# Side-chain replacements in a nanobody directed at an Aha1-like domain

The target is an Activator of Hsp90 ATPase homologue 1/2-like C-terminal domain-containing protein from Actinomycetes.

Target sequence: MGRTDRASLLIHVDRTDVFAALTTREALLSWLPPQGMHGRFERFDLRQGGSYRLVLTYDDPSDAPGKTSADSDVSEARISRLVPGEQLVQQIDFESDDPAFQGTMQLEWNLRSVEEGTEVEIVARQVPDGIRARDHAQGITSSLANLAGYLEP

Starting nanobody, numbered sequentially rather than by an antibody scheme: QVQLQESGGGLVQPGGSLRLSCAASGSSSGIEYMGWYRQDPGKGRELVALIFIGGSTKYAGSVKGRFTISRDNAKNTVYLEMSSLKPEDTAVYYCNARVRGPFGILGDFWGQGTQVTVSS

Co-folded model of the target and the binder:
Amino acid sequence: MGRTDRASLLIHVDRTDVFAALTTREALLSWLPPQGMHGRFERFDLRQGGSYRLVLTYDDPSDAPGKTSADSDVSEARISRLVPGEQLVQQIDFESDDPAFQGTMQLEWNLRSVEEGTEVEIVARQVPDGIRARDHAQGITSSLANLAGYLEP
Amino acid sequence: QVQLQESGGGLVQPGGSLRLSCAASGSSSGIEYMGWYRQDPGKGRELVALIFIGGSTKYAGSVKGRFTISRDNAKNTVYLEMSSLKPEDTAVYYCNARVRGPFGILGDFWGQGTQVTVSS
Repeated sequence: MGRTDRASLLIHVDRTDVFAALTTREALLSWLPPQGMHGRFERFDLRQGGSYRLVLTYDDPSDAPGKTSADSDVSEARISRLVPGEQLVQQIDFESDDPAFQGTMQLEWNLRSVEEGTEVEIVARQVPDGIRARDHAQGITSSLANLAGYLEP
Repeated sequence: QVQLQESGGGLVQPGGSLRLSCAASGSSSGIEYMGWYRQDPGKGRELVALIFIGGSTKYAGSVKGRFTISRDNAKNTVYLEMSSLKPEDTAVYYCNARVRGPFGILGDFWGQGTQVTVSS
């Protein structure tokens, strides 16, 4: 069926601080956009059963030649599970005419307290075949690094 | 982010042939499809041809049977072979790539465009 991709990182802060960074509007705007981009939420309802829609814009327009205002990049997710301090589960729907990019990916954030801080794991399940594993692993790892950079002194 | 570089446009006589190329470079996420749109002055861009990562293709009715899109996956390059060209094929042709990033980020990238002119 679908592929599972995962990555983890030890972040040297308490899991309540990590969880707040995953669920707070201002924190998400600080670390979630990829390098070179900034975002704004068109919708932000971060609760079980809620959703968000993040619109991303390049900091330097020259990094996106040929983009128009109608071609803004978008990240959208539904929240299917939210356990404070422990877990956030998101559902990401892929709408495409290409079967390799169809389906719903489940993105799990799992937090576990350890002696030196919090072990943060991302588990992406049902990853569409068209998203190459190497590229996805690099992206997930980069996002964990951004989160750590936001949180650690 | 993906950069697209077109080449191969030019002036050609009716009935002639032309080959467009578009090379994708930069950060590689999941390229869902690449393809070509064209635009007349004062009009919107219209689809010409798409090729999906899995190899399937889609053509506008006005070019079917005359244009062929193909892809070199190793080079992230797509080609549009245009034959039996007509004056109404005159337009700026834009390369397009639809890209999926981590966490389902969806982006469309466009080249600068290349002029195709079909005229005697």

All structures and effects described here come from computation, and none from experiment.

## Ser28→Gly and Gly30→Gln

The first mutant alters the nanobody's CDR1. Neither Ser28 nor Gly30 has assignable contacts, since the starting design cannot be placed reliably on the target. Predicted affinity is essentially unchanged. The placement remains uncertain, and the starting design stays the incumbent, the best design so far.

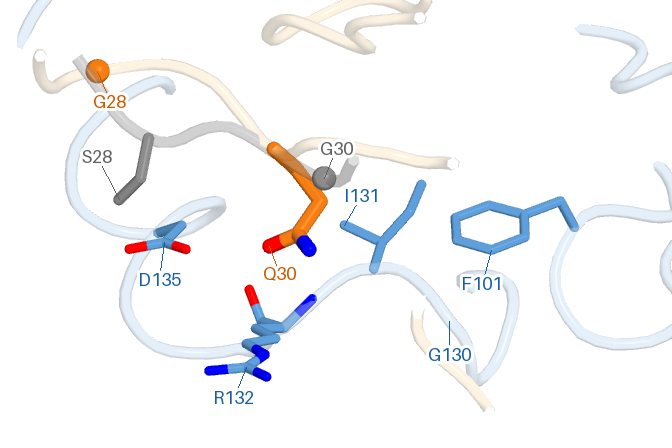
Gly30→Gln and Ser28→Gly near target Phe101, Arg132 and Asp135, with old side chains gray, new ones orange and target residues blue. Each close-up shows one of several predicted models, with close polar atoms joined by dashes; the text goes by what most predictions agree on, which may be fewer bonds.

## Ser29→Asp, Arg100→Gly, Asp108→Ile and Phe109→Leu

One replacement lies in CDR1 and three in CDR3, all at residues without known partners. The mutant ranks lower than the incumbent. It also lacks a dependable binding mode, so contacts cannot explain the decline.

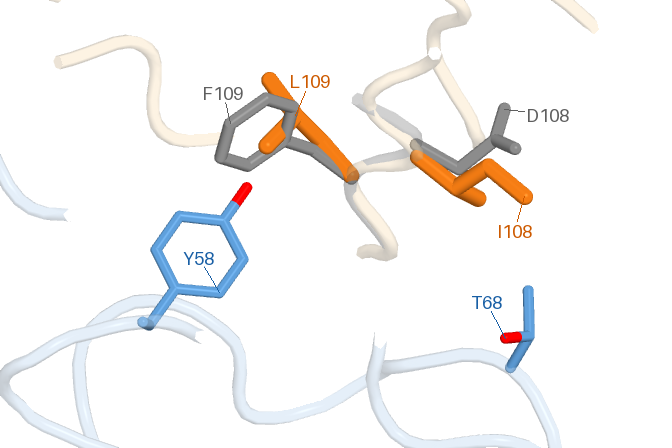
Asp108→Ile and Phe109→Leu near target Tyr58 and Thr68, with the old binder laid onto the new pose.

## Pro102→Ala and Phe103→Ile

These neighbouring CDR3 residues, both bearing rings, have no established contacts. Replacing them has a neutral predicted effect. The complex is still poorly defined, and neither replacement is kept.

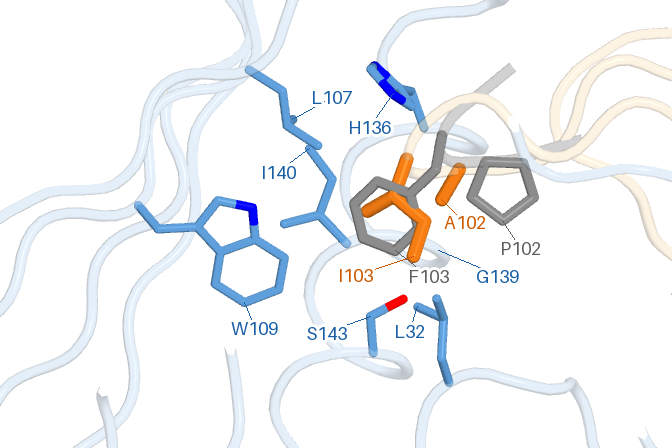
Phe103→Ile and Pro102→Ala near target Leu107, Trp109, Ile140 and Ser143.

## Phe52→Asn and Arg100→Pro

Phe52 in CDR2 becomes polar and Arg100 in CDR3 loses its charge; what either originally touches is unknown. Predicted binding is weaker. Proline may constrain the loop unfavourably, but no credible pose is available to test this, and the two replacements cannot be separated.

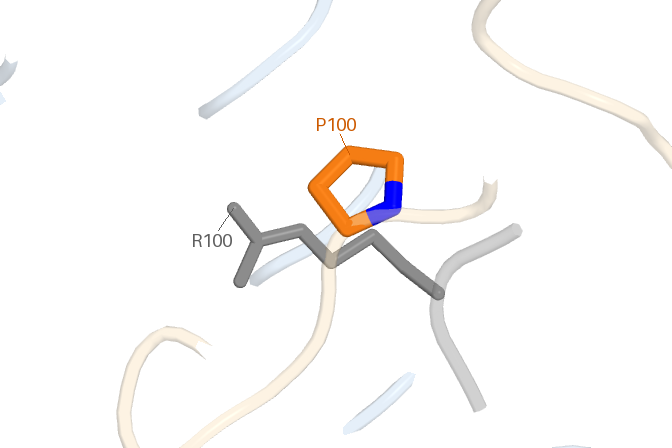
Arg100→Pro, with the old binder laid onto the new pose and no target residue close enough to draw.

## Asp108→Phe

An aromatic ring replaces a CDR3 carboxylate whose partners are undetermined. Predicted affinity decreases, and the nanobody still finds no settled position. Together with the earlier mutant containing Ile108, this suggests that hydrophobic bulk does not help here.

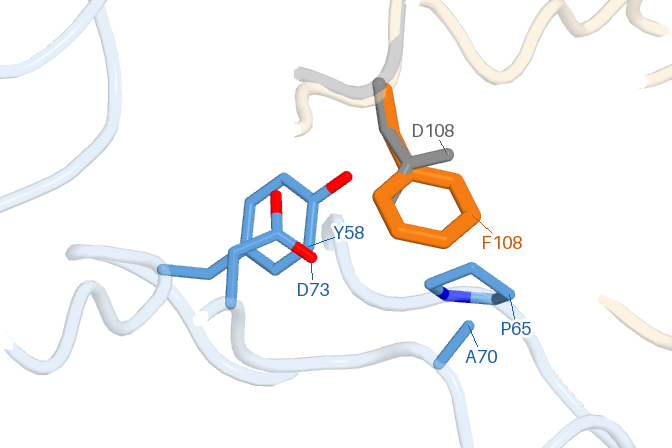
Asp108→Phe near target Tyr58, Pro65, Ala70 and Asp73, with the old binder laid onto the new pose.

## Ser28→Tyr, Glu32→Val, Ile105→Tyr and Phe109→Tyr

This mutant adds three tyrosines across CDR1 and CDR3 and removes an acid, again at positions with unresolved contacts. The predicted effect is negative. With the pose still doubtful, no single replacement can be blamed, and the starting design remains the incumbent.

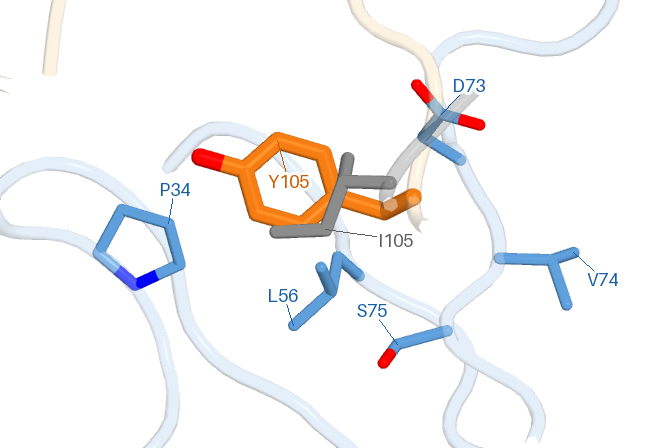
Ile105→Tyr near target Pro34, Leu56 and Asp73 to Ser75.

## Phe103→Leu

Phe103 of CDR3, which has no assigned partners, is exchanged for a smaller aliphatic residue. Predicted affinity increases, and this mutant becomes the incumbent.

The model now places the nanobody with confidence. Leu103 rests against target Leu107, Trp109, Ile122 and Ser143, a largely hydrophobic pocket between strands and a helix. Leucine probably fits this space better than the rigid phenyl ring. Isoleucine brought no gain earlier, perhaps because it branches nearer the backbone, although the accompanying Pro102→Ala clouds that comparison.

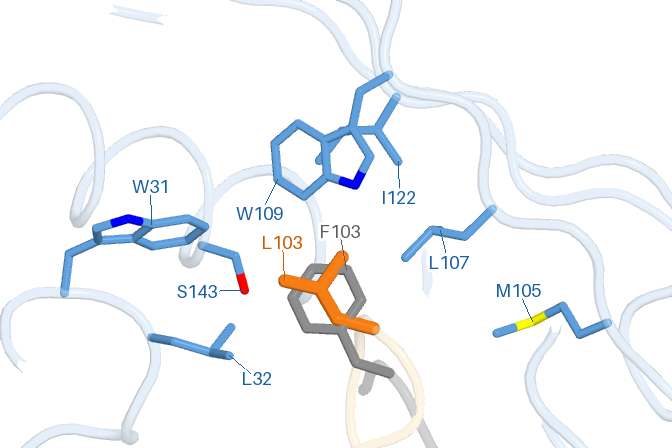
Phe103→Leu among target Trp31, Leu107, Trp109, Ile122 and Ser143.

## Glu32→Phe

In the incumbent, Glu32 of CDR1 hydrogen-bonds to target Ser96 and lies against target Phe101. With phenylalanine here, predicted affinity is far lower. The well-defined pose disappears and the mutant is discarded. A likely reason is that the ring cannot accept the serine's hydrogen bond, and its bulk may also crowd the target loop.

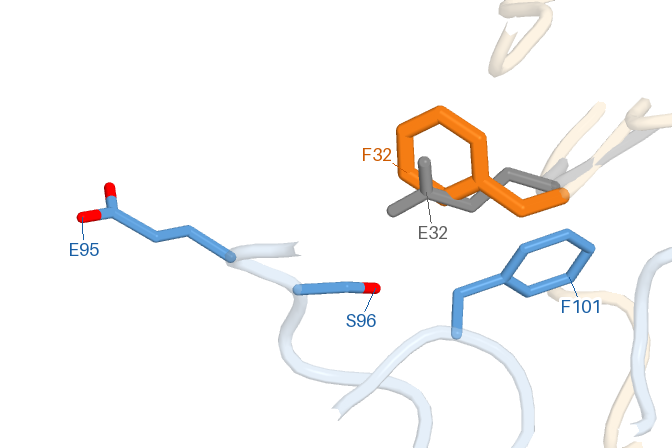
Glu32→Phe near target Glu95, Ser96 and Phe101, with the mutant laid onto the earlier design's pose.

## Leu103→Arg and Phe109→Val

The nanobody's Leu103 occupies the hydrophobic pocket, whereas its Phe109 only grazes target Tyr58. Predicted binding becomes much weaker, and no reliable pose survives. Burying a charged guanidinium group among nonpolar side chains is the more plausible cause, though Phe109→Val may contribute.

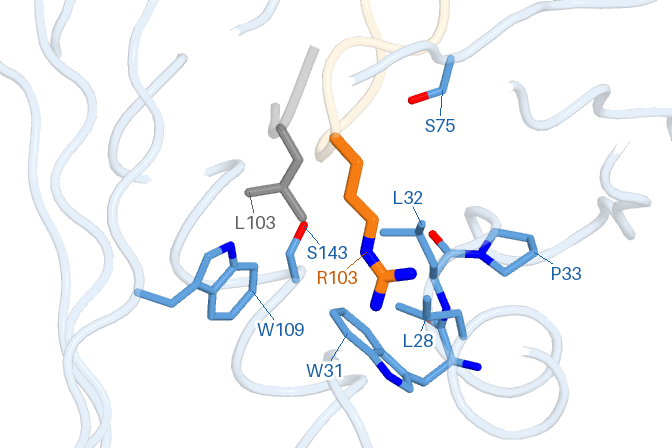
Leu103→Arg near target Trp31, Leu32, Trp109 and Ser143, with the mutant laid onto the earlier design's pose.

## Ser28→Thr

Ser28 in CDR1 makes marginal contact with target Asp135. The mutant ranks level with the incumbent and is not adopted. Thr28 has no persistent partner, and the hydrogen bond from the nanobody's Ile53 backbone to target Asp98 lapses at no evident cost. Position 28 appears peripheral.

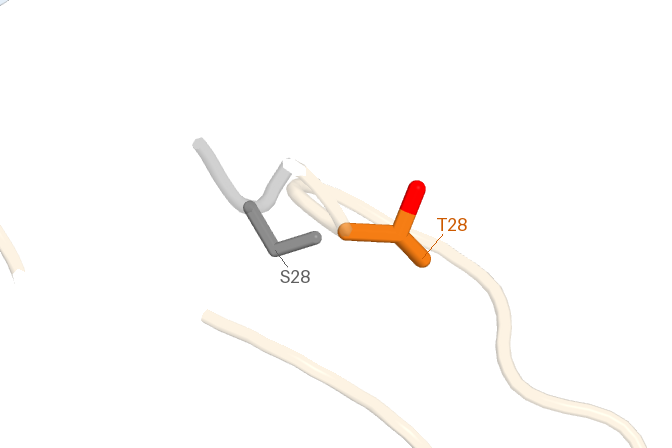
Ser28→Thr, with the old binder laid onto the new pose and no target residue close enough to draw.

## Arg100→Tyr and Gly101→Ile

In CDR3, Arg100 lies against target Phe94, Phe101 and Ile131 and hydrogen-bonds to the backbone of target Glu95, while Gly101 has no lasting contact. Predicted affinity increases markedly, and both replacements enter the incumbent.

Tyr100 keeps the arginine's hydrophobic partners, reaches target Met105 and His136 as well, and hydrogen-bonds to the histidine. Ile101 merely brushes target Pro34. Elsewhere, the nanobody's Pro102 settles against His136, its Leu106 meets Phe94 and its Ser29 bonds to the backbone of target Asp135, while the bond from Ile53 to target Asp98 is lost. A ring with a polar tip probably suits this mostly nonpolar site better than a charge does. Ile101 may also shape the loop, so the credit remains shared.

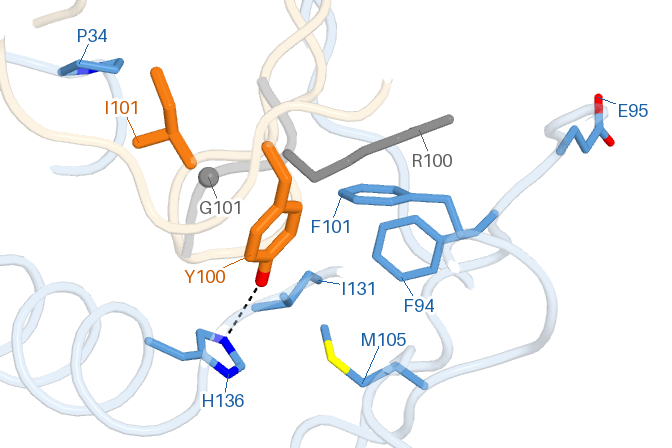
Arg100→Tyr and Gly101→Ile near target Pro34, Phe94, Phe101, Met105, Ile131 and His136.

## Ser28→His, Lys58→Phe, Tyr100→Glu and Ile105→Leu

The nanobody's Ser28 and Lys58 lightly touch target Asp135 and Asp97, respectively. Its Tyr100 fills the site just described, and its Ile105 contacts target Pro34 and Leu56. The mutant ranks far lower and is set aside.

Glu100 retains only target Phe94 and Ile131, giving up the hydrogen bond to His136. Leu105 exchanges target Pro34 for Leu32, His28 remains marginal, and Phe58 makes no stable contact. Supporting contacts from the nanobody's Ser29, Phe52 and Phe109 also vanish. An acid in place of the aromatic ring is the likeliest cause, although it is not tested alone.

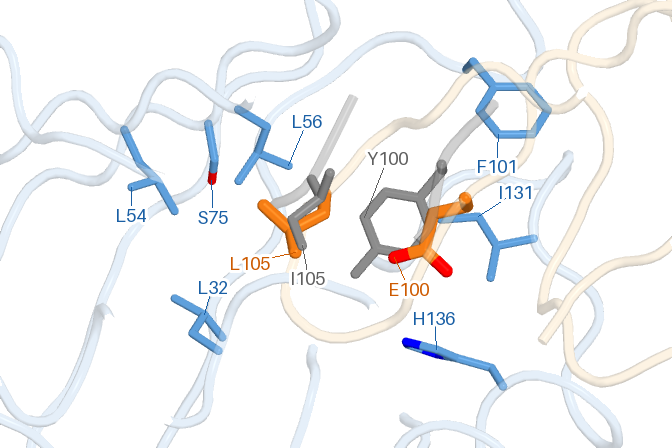
Tyr100→Glu and Ile105→Leu near target Leu32, Leu56, Phe101, Ile131 and His136.

## Val99→Ile, Leu106→Phe, Gly107→Leu and Asp108→Ser

All four positions belong to CDR3. Val99 has no regular partner, Leu106 pairs its backbone with target Val74 and touches Phe94, and Gly107 skims target Asp73. Asp108 bonds through its backbone to target Tyr58 and Asp73, with its carboxylate near that of Asp73. The predicted effect is positive, and all four replacements are carried forward.

Phe106 preserves the backbone pairing and covers target Ile92 as well as Phe94. The new Leu107 leans on target Met37 and Asp73, Ser108 forms backbone hydrogen bonds to target Lys67 and Asp73, and Ile99 remains free of the target. The nanobody's Gly104 now pairs with the backbone of target Glu76, and Ile53 regains its bond to target Asp98, though Ser29, Ile105 and Phe109 each lose an interaction. Broader hydrophobic contact and relief of charge repulsion plausibly act together. Since Asp108→Phe was unfavourable in the starting design, serine's small, polar character may matter as well as its neutrality.

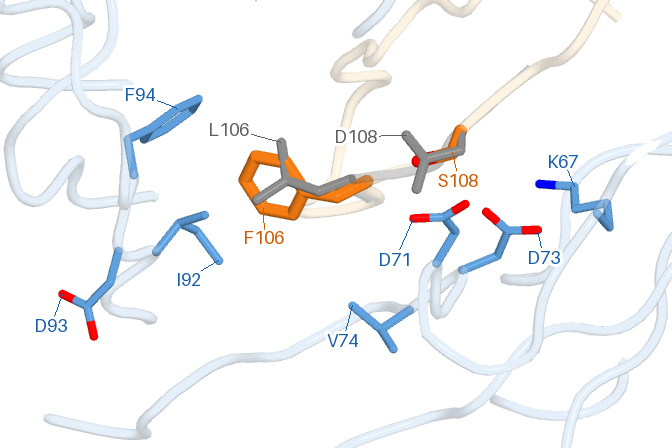
Leu106→Phe and Asp108→Ser near target Lys67, Asp73, Val74, Ile92 and Phe94.

## Glu32→Ile

The nanobody's Glu32 still hydrogen-bonds to target Ser96 and contacts both that residue and Phe101. Predicted affinity is lower with isoleucine, so glutamate stays.

Ile32 touches only Phe101. In CDR2, Phe52 loses target Asp97 and Ile53 loses target Asp98 and Gly130, which new contacts from Ser29 and Ile53 apparently fail to offset. Valine, phenylalanine and isoleucine at position 32 have all appeared in lower-ranking mutants, consistent with a need for a hydrogen-bonding side chain.

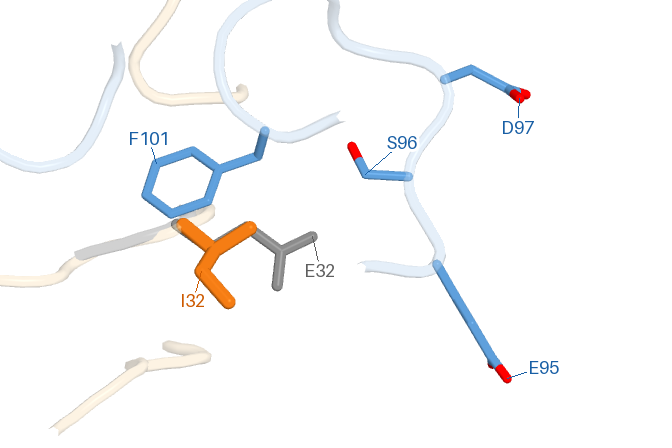
Glu32→Ile near target Glu95, Ser96, Asp97 and Phe101.

## Gly54→Asp and Phe106→Leu

The backbone of Gly54 in CDR2 hydrogen-bonds to target Asp98, while Phe106 pairs with target Val74 and covers Ile92 and Phe94. Predicted affinity decreases sharply, and the incumbent stands.

Asp54 holds no contact, and the neighbouring Phe52 and Ile53 release target Asp97 and Asp98. Leu106 touches target Phe94 and Phe101 but loses Ile92 and the backbone pairing, and Leu103 slips from target Leu107. The nanobody's Gln1 and Ser29 gain contacts elsewhere. Leucine served at position 106 in earlier incumbents, so suspicion falls more on the aspartate, which the acidic target loop may repel.

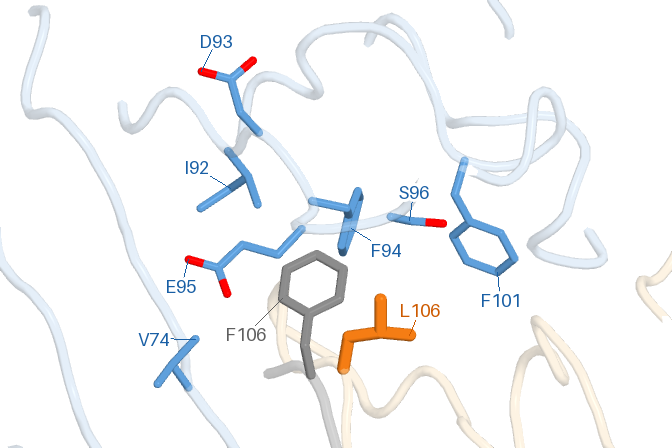
Phe106→Leu near target Val74, Ile92, Phe94 and Phe101.

## Gly54→Asp and Gly104→Glu

Both glycines bind through their backbones, Gly54 to target Asp98 and Gly104 to target Glu76. The predicted effect is strongly negative, and neither replacement is retained.

Asp54 now sits close to the like charge of Asp98. Glu104 keeps its backbone pairing, hydrogen-bonds to target Tyr52 and Ser75, and touches target Ile92. However, the nanobody's Leu103 loses target Trp31, and its Phe52 and Ile53 lose target Asp97 and Gly130. Repulsion at position 54 would fit both mutants containing Asp54, but the cost of burying Glu104 cannot be separated from it.

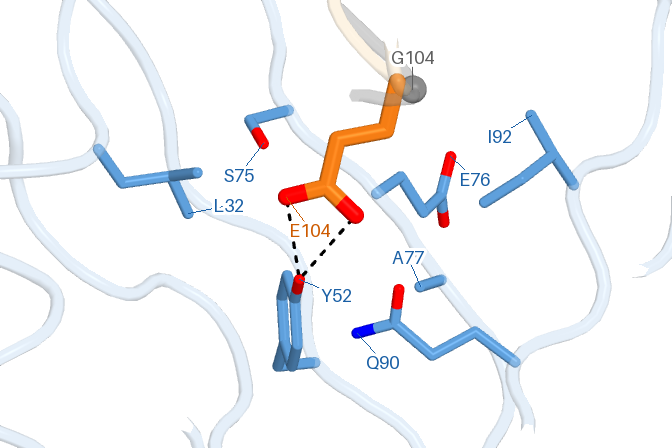
Gly104→Glu near target Tyr52, Ser75, Glu76 and Ile92.

## The final design and the target's preferences

The best design carries Val99→Ile, Arg100→Tyr, Gly101→Ile, Phe103→Leu, Leu106→Phe, Gly107→Leu and Asp108→Ser, all in CDR3. It ranks far higher than the starting nanobody and has a confidently modelled interface.

Final sequence: QVQLQESGGGLVQPGGSLRLSCAASGSSSGIEYMGWYRQDPGKGRELVALIFIGGSTKYAGSVKGRFTISRDNAKNTVYLEMSSLKPEDTAVYYCNARIYIPLGIFLSFWGQGTQVTVSS

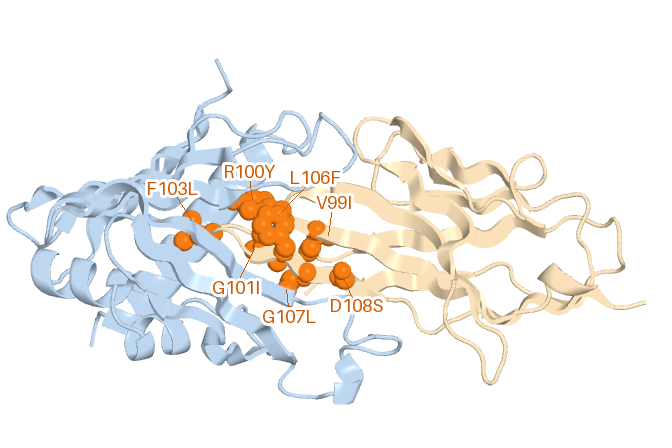
The final complex, with the target pale blue, the nanobody pale orange and side chains that differ from the start as orange spheres.

The predictions favour an interface carried mainly by a hydrophobic CDR3. Position 103 prefers leucine, in the pocket formed by target Trp31, Leu107, Trp109, Ile122 and Ser143. Position 100 suits an aromatic residue that can cover target Phe94, Phe101, Met105 and Ile131 while hydrogen-bonding to His136. The nanobody's Gly104, Phe106 and Ser108 follow the target strand from Glu76 to Asp73 through backbone hydrogen bonds. Along this stretch, bulky nonpolar residues at 106 and 107 and a small neutral one at 108 are favoured, though only as a group.

Outside CDR3, the models favour glutamate at 32 and glycine at 54, which engage the target loop from Ser96 to Asp98. They argue against nonpolar residues at 32 and, on evidence from combined replacements, against a positive charge at 103 and acids at 54, 100 and 108.